The starting design was a nanobody modelled against a flavodoxin from Actinomycetes.

Target sequence: MARILVAHGSKRGSTAEIAEWIGETLRDDGHHVDVTAAKDARDVRGYEVVILGGALYAGVWHKDARRFARRHAEALRACSLWLFSSGPLDRTASEKDIPPVRGVAAWMSRLEAAGHATFGGRLDPEQRGIVASSLAKRMAGDHRDREQITAWAKDVSAQSG

Starting nanobody: QVQLVESGGGLVQAGGSLRLSCAASGSLSDDYGMGWYRQAPGKQRELVAAIMDDGTLNYADSVKGRFTLSRDNAKNTVYLQMNSLKPEDTAVYYCNVYDDGEYWGQGTQVTVSS

The two are predicted to dock like this:
Amino acid sequence: MARILVAHGSKRGSTAEIAEWIGETLRDDGHHVDVTAAKDARDVRGYEVVILGGALYAGVWHKDARRFARRHAEALRACSLWLFSSGPLDRTASEKDIPPVRGVAAWMSRLEAAGHATFGGRLDPEQRGIVASSLAKRMAGDHRDREQITAWAKDVSAQSG
Amino acid sequence: QVQLVESGGGLVQAGGSLRLSCAASGSLSDDYGMGWYRQAPGKQRELVAAIMDDGTLNYADSVKGRFTLSRDNAKNTVYLQMNSLKPEDTAVYYCNVYDDGEYWGQGTQVTVSS
């Protein structure tokens, strides 16, 4: 049983839902888990494990995840730190391990993170921009694999004790 | 809903320049990103350049030093200045907005002849 923080940098939902799924899984395993938006986190020192996730756009983690990493860098090096990214709009993340983008890999090194996972993202089919028809249809939808995310959360717990 | 209007594509000789623009309208939050992707026939779509709401820029390595992305927040518009164009830059260029999800334009053809 551990005290775990799951912090997420995202605009309005998809990555926050991933964070809640992770939190739900770890609470079901008997851990004390706080899930919070990264912008709202005040102090990470009370946690043995921190999981920090960010939505990706154009190879860049959401600003709230980047600011959280910078703001709490010293404390994060003192805990078991795990990172995730959410962005691919196809089945690629569920079918193979996608390494962290360059900026996130730099954070992993600087913060001595224990690991990283990339998860699929979600594109709301009602959101608009006129795109080439077949390409737009393949990108639309929910590409998140909850079983994959749940399995990763359990691996994080097992490796952090 | 967000709508994107792209312009500025066309045919140009190698070494030439083009300027693409993309205007976004509709229900945008205060902190969205904008950028350009491109797709050549038979290839995967790739990032060209993007600018985040806080001014953070990301360019593909293949265009660094030749392309410049700028943003007019008052008009919700991004501009891609493409200099020193090469035949391998030939592609359909798609505007993209990242807000509560992703929005894509129809694409504009850029053709660079040798």

Residues are numbered sequentially along each chain, not by an antibody scheme. All structures and binding outcomes here were computed, and none was measured.

The nanobody sat on a basic surface, with D31 and D99 pairing with target K11, D31 and D53 with target K63, D54 with target R66, and D61 with target R102. Binder M52, N96 and Y98 gathered around target Y57, while the framework reached target I130, L135 and M139. Each variant was built on the best design so far, the incumbent, and compared with it.

T56V changed a CDR2 threonine that grazed target R66. It was predicted to improve binding and became the incumbent. The valine lightly touched target V60 as well as R66, although the framework lost its packing on target M139. Replacing a hydroxyl with a methyl probably suited this partly nonpolar spot.

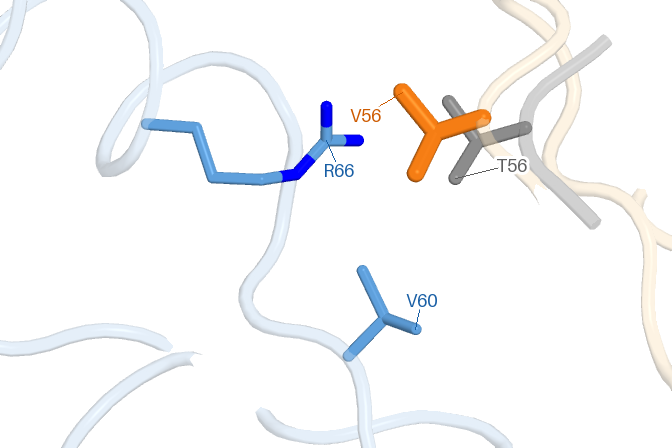
T56V beside target V60 and R66, with the old side chain in gray, the new one in orange and target residues in blue. In every panel, a dashed line is a polar contact in that particular model; the text counts only contacts that most of the models share.

N58D altered a CDR2 asparagine that hydrogen-bonded to the backbone of target A58 and lay against target V60. The variant ranked far lower, and no reliable pose emerged. Aspartate keeps the shape but adds a charge and cannot donate a hydrogen bond, which may explain the loss.

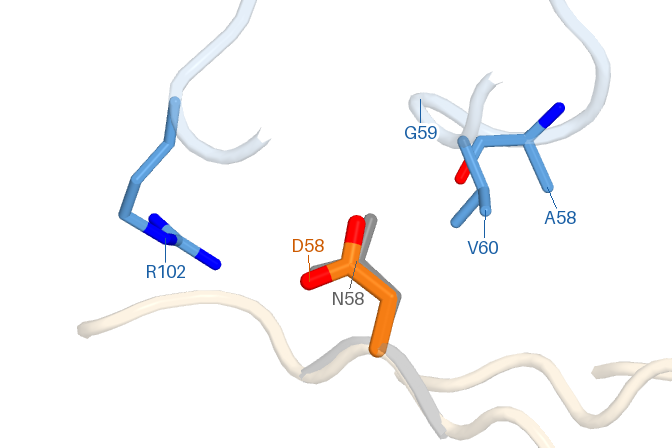
N58D with target A58, G59, V60 and R102.

M52D, D54E, V56T and Y98N came together. M52 had rested on target V60, D54 paired with target R66, V56 brushed both, and Y98 lay against target R12 and Y57. The set was expected to hurt badly and gave no dependable pose. Lost hydrophobic surface was a plausible cause, though no single mutation could be blamed.

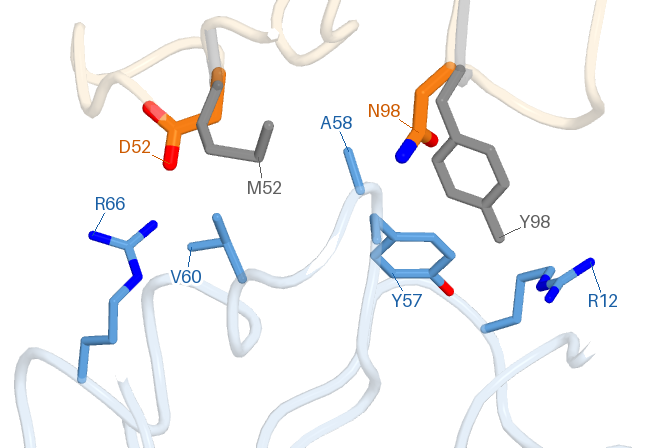
Y98N and M52D with target R12, Y57, A58, V60 and R66.

In CDR1, S29N and D31F replaced residues that hydrogen-bonded to target K11, D31 also forming a salt bridge with it. The pair was predicted to be harmless, with no gain, so the incumbent stayed. Neither new residue held a steady contact, and D99 lost its bridge to K11. Binder D30 now packed on K11 and Y32 on target H62, perhaps compensating.

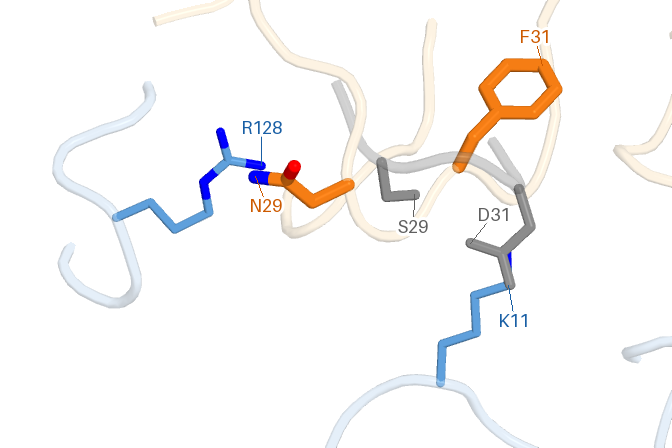
D31F and S29N with target K11 and R128.

The next variant combined D54S, V56I, N58G and Y98K. The old residues had provided the salt bridge to target R66, contact with target V60, the bond to target A58, and packing on target R12 and Y57. It ranked far lower, with no credible placement. Stripping CDR2 of polar contacts and bringing a lysine near an arginine could both have contributed.

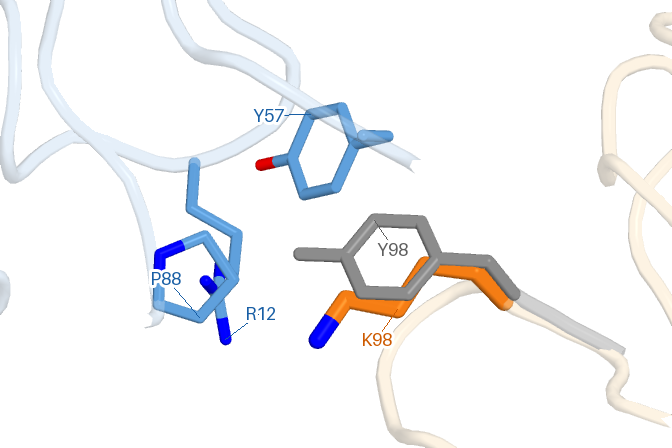
Y98K with target R12, Y57 and P88.

D99N and D100Y changed neighboring CDR3 aspartates, the first paired with target K11 and the second skimming target K11 and R12. The ranking hardly moved, and neither was kept. N99 had no steady partner, but Y100 packed on K11 and binder R45 regained target M139. New packing may have offset the lost charge pair.

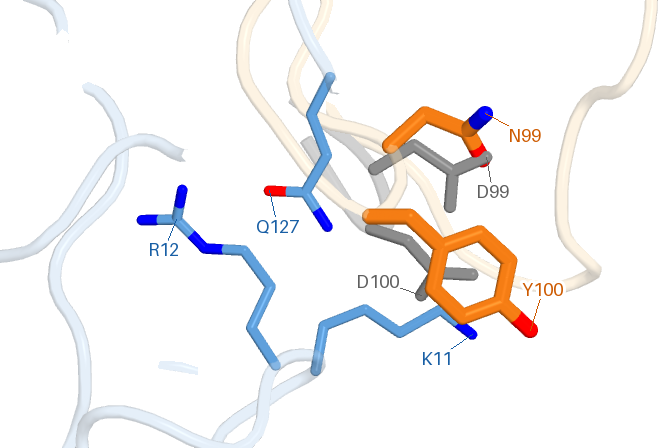
D100Y and D99N with target K11, R12 and Q127.

D54S and V56L replaced the aspartate paired with target R66 and the valine lightly touching target V60 and R66. Together they were predicted to impair binding severely, and the pose was uncertain. Serine cannot form the salt bridge and leucine may have been too large, but the effects were not separated.

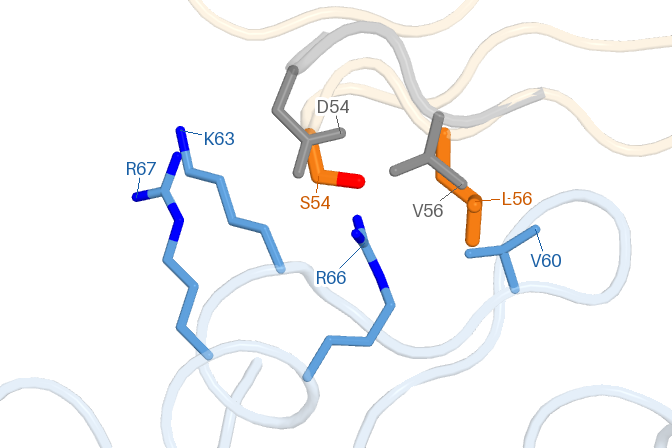
D54S and V56L with target V60, K63, R66 and R67.

N58L returned to the asparagine that bonded to target A58 and packed on target V60. It ranked far lower and could not be placed reliably. Since neither leucine nor aspartate could stand in, the amide's hydrogen bond probably mattered more than size or hydrophobicity.

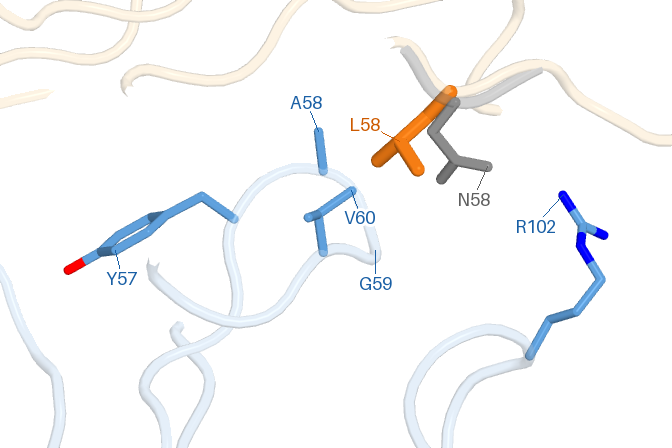
N58L with target Y57, A58, G59, V60 and R102.

V56G removed the side chain that grazed target V60 and R66. This was expected to hurt, and valine was retained. Glycine made no steady contact, N58 lost its packing on V60, and D61 lost its bridge to target R102. D53 switched from target K63 to R66, while M52 gained packing on target A58 and W104 on target M139. The valine may have helped hold CDR2 in position.

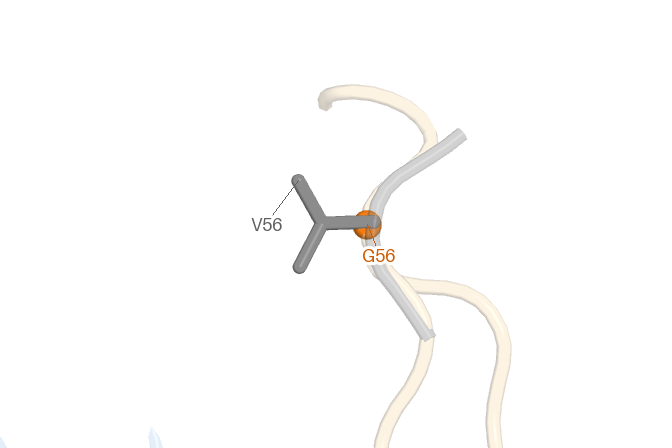
Close-up of V56G.

N58D was then paired with D99W, altering the residues that bonded to the backbone of target A58 and bridged to target K11. The combination was predicted to be very harmful and yielded no trustworthy pose. N58D had done as much alone, so little could be learned about the tryptophan.

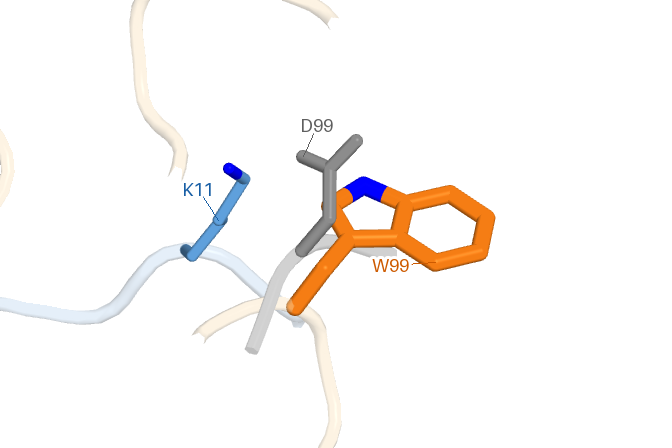
D99W with target K11.

Y32V, D54G, N58D and Y98R followed. Y32 had no steady partner, D54 paired with target R66, N58 engaged target A58 and V60, and Y98 leaned on target R12 and Y57. The variant ranked far lower, without a settled pose. N58D could account for that by itself, though arginine beside target R12 may have added repulsion.

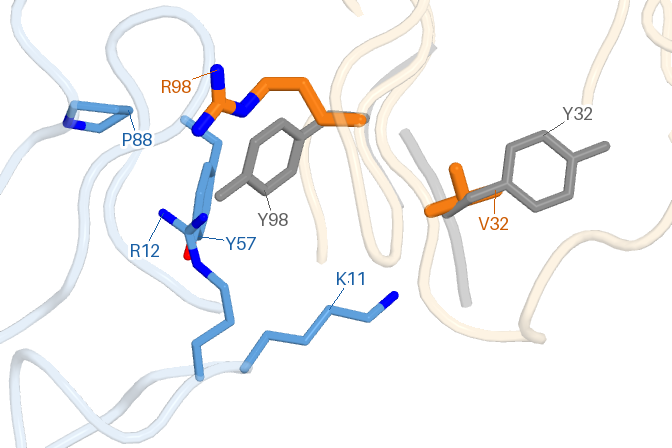
Y98R and Y32V with target K11, R12, Y57 and P88.

D30S, Y98D, D100N and Y103T were tried as a group. In the incumbent, D30 and Y103 had no steady contact, Y98 packed on target R12 and Y57, and D100 brushed target K11 and R12. The group was expected to help, and all four were carried forward. D98 still touched Y57 and T103 packed on target R128, while S30 and N100 had no steady partners and D31 lost its bridge to K11. An acid near R12 may have been favorable, but the contacts did not clearly explain the gain, and no mutation was isolated.

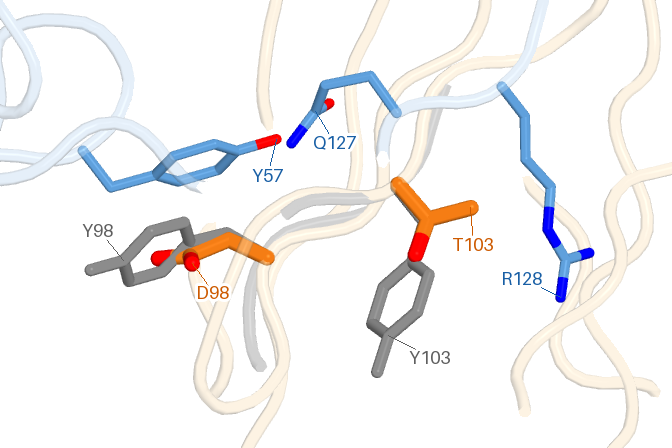
Y98D and Y103T with target Y57, Q127 and R128.

G35Y and D53S changed a glycine just touching target Y57 and an aspartate that packed and paired with target K63. They were predicted to impair binding sharply, leaving no reliable pose. Tyrosine may have crowded Y57, and serine gave up the charge pair; either could have been responsible.

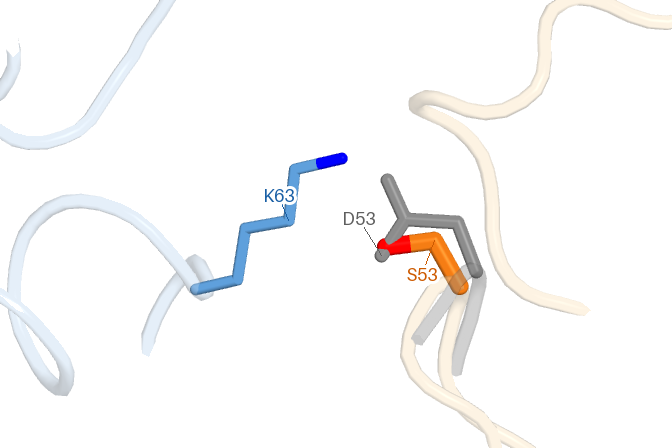
D53S with target K63.

G33L and G101Q replaced a CDR1 glycine that grazed target Y57 and a CDR3 glycine with no steady contact. The variant ranked higher and became the incumbent. L33 packed on Y57, Q101 found no steady partner, and the pose shifted. The backbone of S30 bonded to target K63, and D31 traded its bridge to K63 for one to target K11 and a hydrogen bond to target H62. M52 left Y57, and D54 stopped packing on K63. Leucine against the aromatic ring was a plausible source of the gain, though it was not tested alone.

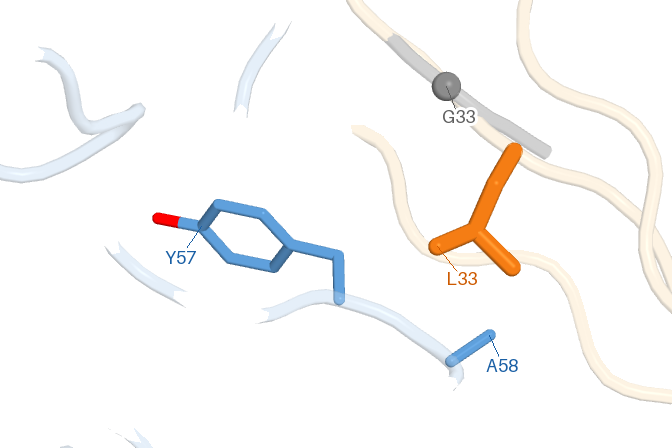
G33L with target Y57 and A58.

V56T restored the original threonine where valine now packed on target R66. The reversion was predicted to be harmful and was dropped. T56 both packed on R66 and hydrogen-bonded to it, and the bridge to target K11 passed from D31 to D98. The added bond may not have repaid the cost of partly burying a hydroxyl, consistent with the earlier preference for valine.

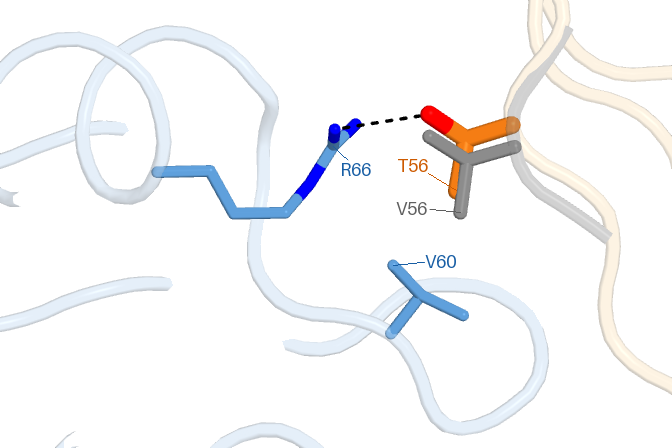
V56T with target V60 and R66.

The best design carried D30S, G33L, T56V, Y98D, D100N, G101Q and Y103T. It ranked far higher than the start, with moderate confidence in its predicted interface.

Final sequence: QVQLVESGGGLVQAGGSLRLSCAASGSLSSDYLMGWYRQAPGKQRELVAAIMDDGVLNYADSVKGRFTLSRDNAKNTVYLQMNSLKPEDTAVYYCNVDDNQETWGQGTQVTVSS

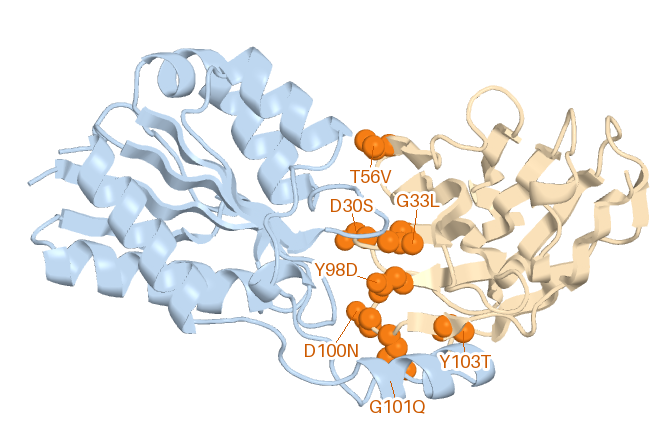
The whole final complex, with the target in pale blue, the binder in pale orange and side chains that differ from the start as orange spheres.

Overall, the predictions favored a binder with nonpolar side chains against the target's Y57–V60 loop and acids facing the surrounding lysines and arginines. The clearest preferences were asparagine at binder position 58, bonding to the backbone of target A58, and valine at 56, a small nonpolar side chain beside target R66. Binder L33 covered target Y57, L47 met A58, and M52 met V60. Around them, binder D53 paired with target K63, D54 with R66, D61 with R102, D98 with R12, and D31 with K11, though support for these individually was weaker, and D31 and D99 could be replaced in paired mutations at no predicted cost.

The predictions argued against aspartate or leucine at binder position 58, and glycine or threonine at 56. Changing D53 or D54, a polar residue at 52, bulk at 35 and a positive charge at 98 also looked risky, but were seen only alongside other mutations.